Scientist: The target is a Gfa-like protein from Myxococcota: MIAGGCLCGAVRYELRGASTSVTYCHCSMCRRWHGHLGAYAAVDRADFVLTEQRCLKWYVSSPTVRRGFCAECGSSLFFDQADLPKIAFCVGTLDEPTNLQSKAHIFVASKGDYYAVADDGLLRFDDSP

The starting antibody Fv, numbered sequentially along each chain, is: VH: QVQLQESGPGLVAPSQSLSITCTVSGFSLTSNSVNWVRQPPGKGLEWLGMIYNKGETAYNSALKSRLSISKDNSKSQVFLKMNSLHTDDTARYYCARIGNWSLAYWGQGTTLTVSS VL: DIVLTQSPASLSASVGETVTITCRASGNIQNVLAWYQQKQGKSPQLLVYYASNLADGVPSRFSGSGSGTQYSLKINSLQPDDFGSYYCQHINFLPYTFGGGTKLEIK

This is the structural model for those sequences.
């Protein structure tokens, strides 16, 4: 069981099951949302539990996708696509130790022009795998 | 252009099994989930369950022991199976797809009557 | 499981009146609440999604509001075509559940 939350503590969650590996998303929407690429992992919805949601707010970014953030401190927390069995979370909001490992970069064809992707041995996909 | 269409047996005896087919068009079952909902005559709507794009399922807990949802992606078909039918299972059965954070797309429904 | 309690269960009103239907959730559903209209013998049709957004083609005399556990559907200046049944529903987290419905009848 791993817990996480926003900077101010007004949004907290627990992961009560196995998480996926970490994926870095370079698409333009993620870059606008986070101010740079996003780092995500996901759990089955049954294993995701909000323990504090006082300031949780959702931005609906498409007909099936919403992005969760803390309305008080602005932390980006969740990516939720309604018709998928898993919910994604921003791994930087986890309490340490996470015991997670990085696996892949996605949407590399859409990366910002201001940086290079490190030669880190991870899988790279121009779009989604 | 998104369309869902249910087809089923119409009339079934108690204790028998039901199989209803939802045929979809205008979207891919490999990228979308499908939900099942029923409505007894003169009564409200009841969510039965769903199947996700990769085949994982979720069910209404009260009906879980009698329900099975499966699909054939290549035929664009989703199947609802229900065992041990009772007269209380008489209802109109719908398949529906998520959009706009809601069930935005519905089939016309197919009526099941469970009677001797 | 989230229970959605709609009130009233039935309502009689005249053309031109304004009516409000409420939906109370047993826990926070984070505005993922939809309203459907269902006419006799037809499939439900989406009216409002995410508590307050009108679906395409829905007249502006319909409006949704609310947050957390308390939600409302308001219909201004009722028209003959508005009579039928109305349902709220959430899809925040599983299981998805519907309210019990409200039957709106012409007085």
């Amino acid at each position: 069981m791993i817990a996480g939350g926003c900077l101010c503590g007004a949004v907290r969650y627990e992961l009560r099951g196995a998480s996926t590996s970490v994926t870095y998303c370079h698409c333009s929407m993620c870059r606008r949302w986070h101010g740079h690429l996003g780092a995500y992992a996901a759990v089955d919805r049954a294993d995701f539990v909000l323990t504090e949601q006082r300031c949780l707010k959702w931005y609906v970014s498409s007909p099936t996708v919403r992005r969760g953030f803390c309305a008080e401190c602005g932390s980006s927390l969740f990516f939720d696509q309604a018709d998928l069995p898993k919910i994604a979370f921003c791994v930087g909001t986890l309490d340490e130790p996470t015991n997670l490992q990085s696996k892949a970069h996605i949407f590399v064809a859409s990366k910002g022009d201001y940086y290079a992707v490190a030669d880190d041995g991870l899988l790279r996909f121009d779009d989604s795998p | 252009q998104v369309q869902l269409q249910e087809s089923g047996p119409g009339l079934v005896a108690p204790s028998q099994s039901l199989s209803i087919t939802c045929t979809v068009s205008g979207f891919s079952l490999t990228s979308n989930s499908v939900n099942w909902v029923r409505q007894p005559p003169g009564k409200g709507l009841e969510w039965l369950g769903m199947i996700y794009n990769k085949g994982e399922t979720a069910y209404n807990s009260a009906l879980k022991s009698r329900l099975s949802i499966s699909k054939d992606n290549s035929k664009s078909q989703v199947f609802l199976k229900m065992n041990s039918l009772h007269t209380d299972d008489t209802a109109r059965y719908y398949c529906a797809r998520i959009g706009n954070w809601s069930l935005a797309y519905w089939g016309q429904g197919t009526t099941l009557t469970v009677s001797s | 499981d989230i229970v959605l309690t709609q009130s009233p269960a039935s309502l009689s009103a005249s053309v031109g009146e304004t009516v409000t239907i409420t939906c109370r959730a047993s826990g926070n559903i984070q505005n993922v609440l939809a309203w459907y209209q269902q006419k006799q013998g037809k499939s439900p049709q989406l009216l409002v999604y995410y508590a307050s957004n009108l679906a395409d083609g829905v007249p502006s005399r319909f409006s949704g509001s609310g947050s957390g556990t308390q939600y409302s559907l308001k219909i201004n200046s009722l028209q003959p075509d508005d009579f039928g049944s109305y349902y709220c529903q959430h899809i925040n987290f599983l299981p998805y559940t519907f309210g019990g419905g409200t039957k709106l009848e012409i007085k």

All structures and binding effects here are computed, not measured.

In the heavy chain, H:Ser33 packs against the target's Asp83, and H:Asn53 grazes its Leu84. Do H:S33N and H:N53F leave predicted binding intact?

Colleague: No, they impair it severely, and no reliable complex emerges. Both side chains grow, so they may crowd the Asp83 loop, though either could be responsible.

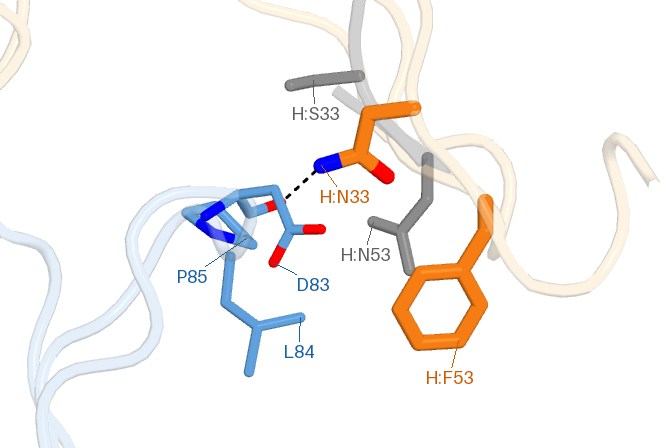
H:S33N and H:N53F near Asp83 and Leu84, with old side chains gray, new ones orange and target residues blue. In every panel, a dashed line is a polar contact in that particular model; the text counts only contacts that most of the models share.

Scientist: H:Ile98 rests on Ala82, while L:Tyr50, in the light chain, packs against Val60 and hydrogen-bonds to Arg66. Does the variant with H:I98P and L:Y50F show enhanced predicted affinity over the baseline?

Colleague: No, diminished. H:Pro98 leaves Ala82 and only brushes Asp83. L:Phe50 keeps Val60 but has no hydroxyl for Arg66. These losses seem to outweigh a new hydrogen bond from H:Ser33 to Asp83 and new packing of H:Tyr52 on Arg45.

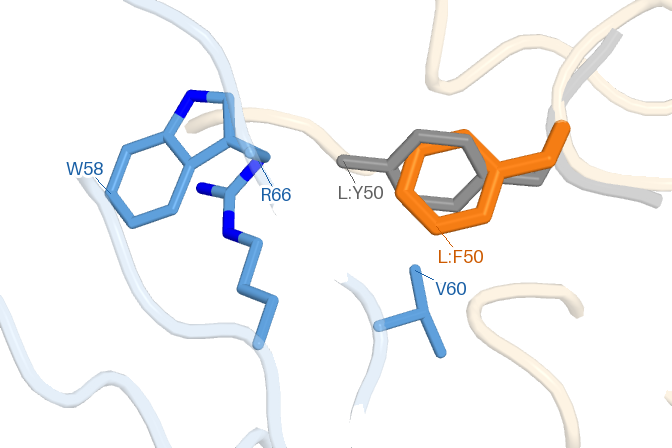
L:Y50F beside Trp58, Val60 and Arg66.

Scientist: H:Ser31 skims Asp83, H:Ser33 packs against it, H:Asn100 makes a backbone hydrogen bond with Pro63, and L:Phe93 lies on Phe48 and Ile87. With H:S31W, H:S33N, H:N100W and L:F93I, would you expect a stronger or weaker binder?

Colleague: Much weaker, with no dependable docking predicted. Two tryptophans add considerable bulk while a hydrophobic patch loses its aromatic partner, but their effects can't be separated.

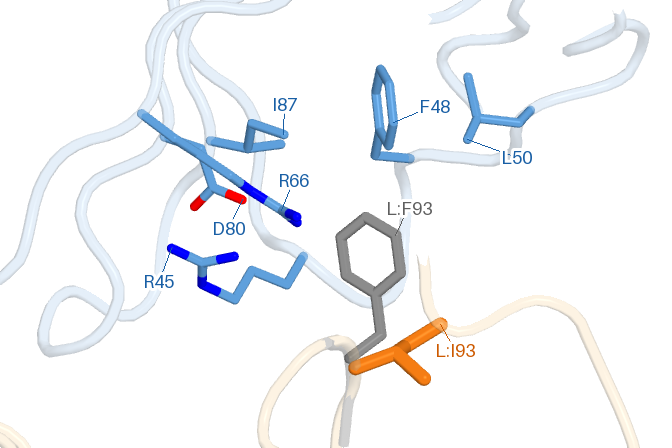
L:F93I laid onto the baseline pose, near Phe48, Leu50 and Ile87.

Scientist: L:Asn92 hydrogen-bonds to Arg66, while H:Asn53 is at Leu84, H:Asn100 at Pro63 and L:Phe93 at Phe48 and Ile87. Does predicted binding survive H:N53S, H:N100Y, L:N92Y and L:F93K?

Colleague: No, it falls sharply, and the placement becomes uncertain. Plausibly, lysine's charge suits the hydrophobic patch poorly, and tyrosine cannot reproduce the short amide's bond to Arg66.

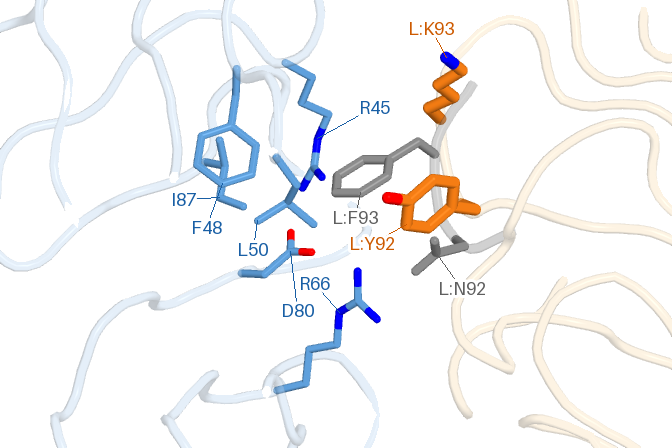
L:F93K and L:N92Y near Phe48, Arg66 and Ile87.

Scientist: H:Tyr52 covers Asp83, Leu84 and Pro85, next to H:Asn53, and H:Ile98 meets Ala82. H:Trp101 packs on Thr64, Val65, Arg66, Asp80 and Ala82, and its backbone bonds to Pro63. Do H:Y52S, H:N53T, H:I98K and H:W101K enhance predicted affinity?

Colleague: No, it is greatly diminished, without a credible complex. Removing two broad rings probably strips away much of the packing, and H:Lys101 would bring positive charge near Arg66.

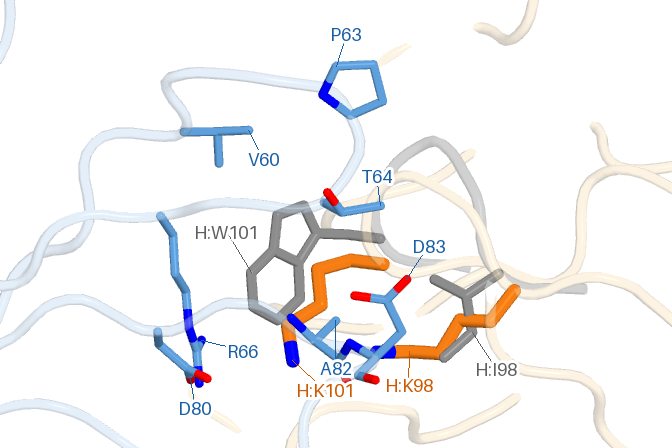
H:W101K and H:I98K laid onto the baseline pose, near Arg66, Asp80 and Ala82.

Scientist: Take H:Tyr52 on the Asp83 loop and H:Trp101 between Thr64 and Ala82 again. Would H:Y52L with H:W101N make a stronger or weaker binder?

Colleague: A far weaker one is predicted, again with no settled placement. Leucine is hydrophobic but not flat, and asparagine is small and polar. At least one of these sites seems to need more surface than that.

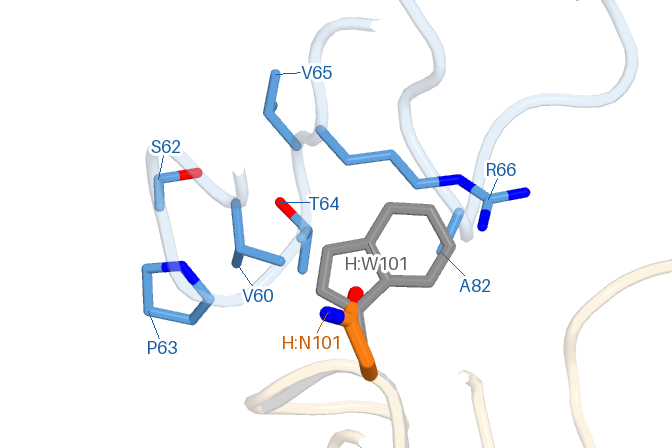
H:W101N laid onto the baseline pose, near Val60, Thr64 and Arg66.

Scientist: H:Gly99 hardly reaches Pro63. L:Gln30 hydrogen-bonds to Gln53 and Trp58 and packs on the latter. Do H:G99S and L:Q30N leave predicted binding intact?

Colleague: Yes, and they improve it, so both enter the baseline. H:Ser99 still just grazes Pro63, while L:Asn30 keeps the packing but loses both hydrogen bonds. The contacts don't explain the gain, though serine may steady the loop by being less flexible than glycine.

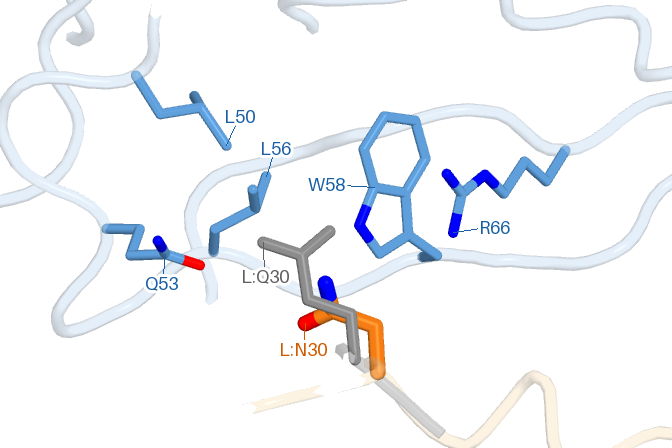
L:Q30N beside Gln53 and Trp58.

Scientist: H:Asn53 now brushes Asp83 and Leu84, and H:Ser99 brushes Pro63. Does the variant with H:N53S and H:S99R show enhanced predicted affinity?

Colleague: Yes, enhanced, and both carry forward. H:Ser53 hydrogen-bonds to Asp83's backbone through its own backbone and its side chain, and H:Arg99 packs on Pro63. H:Lys54 gains Leu84 and L:Phe93 gains Trp58, although H:Trp101 loses Thr64 and Val65. The small serine probably lets the loops approach, while arginine's long chain supplies reach. H:N53S also appeared in an earlier losing set, which shows how companions can mask an edit's worth.

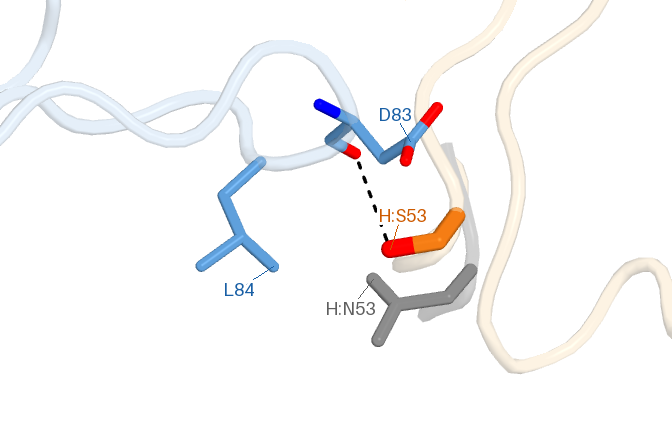
H:N53S beside Asp83 and Leu84.

Scientist: H:Glu56 packs on Pro85 near the similarly charged Asp44, and L:Asn28 skims Gln53. With H:E56D and L:N28K, is the predicted binder stronger or weaker?

Colleague: Weaker. H:Asp56 keeps Pro85 but is still negative beside Asp44, and L:Lys28 barely reaches Gln53. H:Trp101 recovers Thr64 and Val65, but H:Tyr52 loses its contact with Arg45 and L:Phe93 loses Trp58. The interface seems to shift without relieving the repulsion.

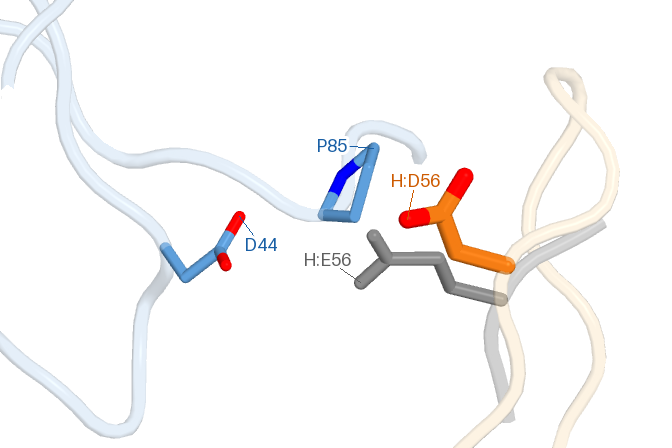
H:E56D beside Asp44 and Pro85.

Scientist: H:Met50 lightly touches Ala82, and H:Lys54 lies along Leu84 and Pro85. Do H:M50F and H:K54S preserve predicted binding?

Colleague: No, they impair it badly, leaving no trustworthy complex. Serine lacks lysine's long hydrocarbon stretch for packing, and a rigid ring may not fit where methionine does.

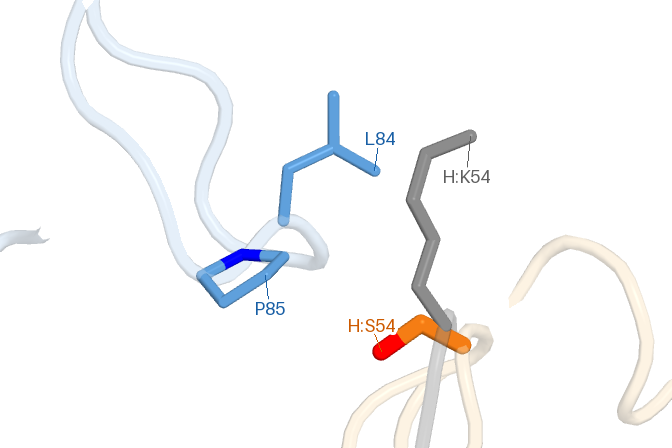
H:K54S beside Leu84 and Pro85.

Scientist: H:Asn32 grazes Asp83, and L:Val32 grazes Arg66. H:Tyr52 covers Arg45, Asp83, Leu84 and Pro85, while H:Trp101 meets Arg66, Asp80 and Ala82. Do H:N32H, H:Y52F, H:W101F and L:V32A enhance predicted affinity?

Colleague: Yes, and all four join the baseline. H:His32 packs on Asp83, and H:Phe52 keeps all of tyrosine's partners, suggesting the hydroxyl is dispensable. H:Phe101 gives up Asp80 but adds Val60, Thr64 and Val65. L:Ala32 still only skims Arg66, to which L:Tyr50 regains a hydrogen bond. The smaller ring at H:101 may seat better, though no edit earns sole credit.

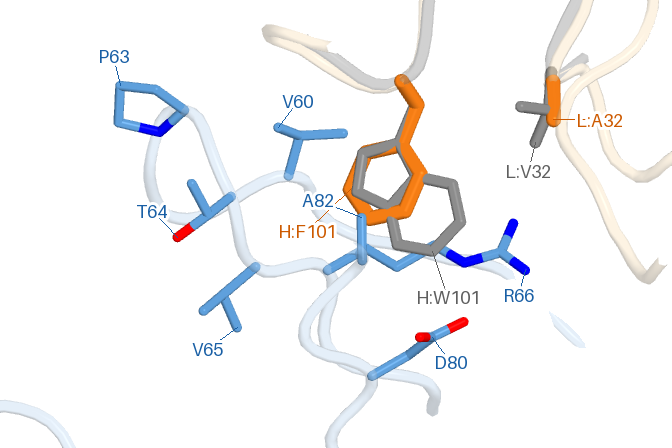
H:W101F and L:V32A near Val60, Thr64, Val65 and Arg66.

Scientist: H:Arg99 rests on Pro63, and H:Phe101 on Val60, Thr64, Val65, Arg66 and Ala82. L:Asn30 packs on Trp58 and now bonds to Gln53, while L:Asn92 holds Arg66 by backbone and side chain. Would H:R99T, H:F101L, L:N30V and L:N92F give a stronger or weaker binder?

Colleague: Much weaker in the prediction, although it still docks. H:Thr99 scarcely reaches Pro63, and H:Leu101 loses Val65 and Ala82 while gaining a backbone bond to Pro63. L:Val30 trades the Gln53 bond for packing on Leu56. L:Phe92 reaches Leu50 but keeps only the backbone bond to Arg66. Elsewhere, H:Ile98 gains Ala82 and the L:Ile91 backbone bonds to Arg66. The additions apparently cannot replace the lost side-chain hydrogen bonds and packing.

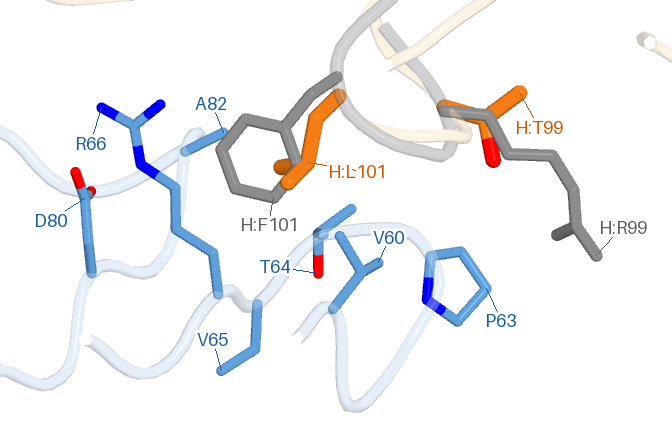
H:F101L and H:R99T near Pro63, Val65, Arg66 and Ala82.

Scientist: H:Ser33 now bonds to Asp83 through backbone and side chain, as L:Asn92 does to Arg66. H:Lys54 lies on Leu84 and Pro85, and H:Phe101 between Val60 and Ala82. Do H:S33N, H:K54V, H:F101Y and L:N92Q leave predicted binding intact?

Colleague: No, it drops steeply, with no convincing complex. Even modest lengthening could misalign the hydrogen bonds at H:33 and L:92, while valine shortens the reach at H:54 and tyrosine adds a hydroxyl to accommodate. The culprit is unresolved.

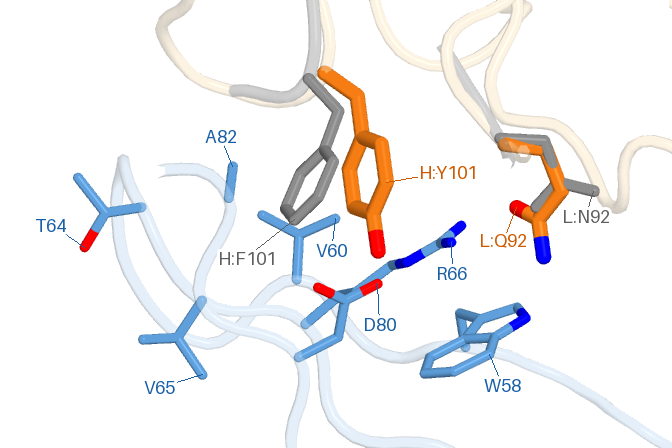
H:F101Y and L:N92Q laid onto the baseline pose, near Val60, Arg66 and Asp80.

Scientist: H:Ser33 and H:Ser53 both hydrogen-bond to Asp83. Do H:S33L and H:S53R enhance predicted affinity?

Colleague: No, it is greatly diminished, and the docking is unreliable. Both hydroxyls vanish, and although arginine could complement aspartate's charge, there is probably too little room.

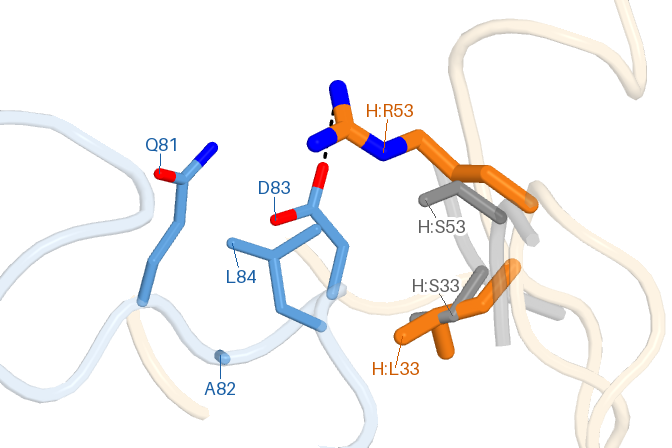
H:S33L and H:S53R near Ala82, Asp83 and Leu84.

Scientist: Which design comes out best overall?

Colleague: The one carrying H:N32H, H:Y52F, H:N53S, H:G99R, H:W101F, L:Q30N and L:V32A. It is predicted to bind far better than the start, with a confidently modelled interface: VH: QVQLQESGPGLVAPSQSLSITCTVSGFSLTSHSVNWVRQPPGKGLEWLGMIFSKGETAYNSALKSRLSISKDNSKSQVFLKMNSLHTDDTARYYCARIRNFSLAYWGQGTTLTVSS VL: DIVLTQSPASLSASVGETVTITCRASGNINNALAWYQQKQGKSPQLLVYYASNLADGVPSRFSGSGSGTQYSLKINSLQPDDFGSYYCQHINFLPYTFGGGTKLEIK

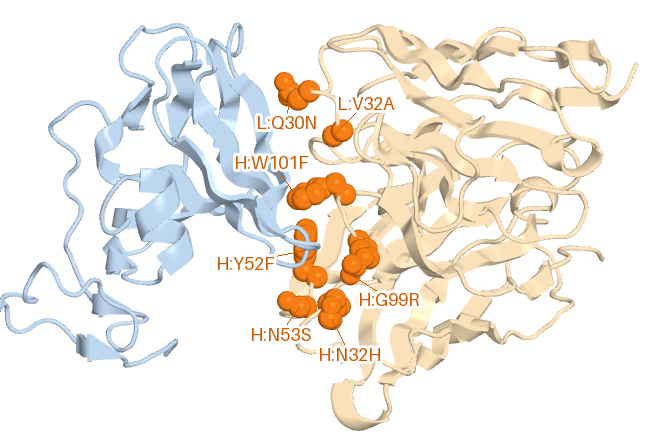
The final complex, with the target pale blue, the binder pale orange and side chains that differ from the start as orange spheres.

Scientist: What does this target want from a binder?

Colleague: At Asp83, the predictions favor small hydrogen-bonding serines at H:33 and H:53, with H:His32 packing alongside. Leu84 and Pro85 suit a ring at H:52 and a long side chain at H:54. Pro63 takes packing from H:Arg99 and a backbone bond from H:Asn100, and H:Phe101 spans Val60, Thr64, Val65, Arg66 and Ala82.

On the light chain, they favor hydrogen-bond partners for Arg66 at L:Tyr50 and L:Asn92, a short amide at L:30 for Gln53 and Trp58, and an aromatic at L:93 against Phe48, Leu50 and Trp58.

They argue against enlarging H:33, putting bulk at H:53 or H:100, shortening H:54, giving up the rings at H:52, H:101 or L:93, and removing Arg66's polar partners. Since every trial combines edits, each single-position preference remains an inference.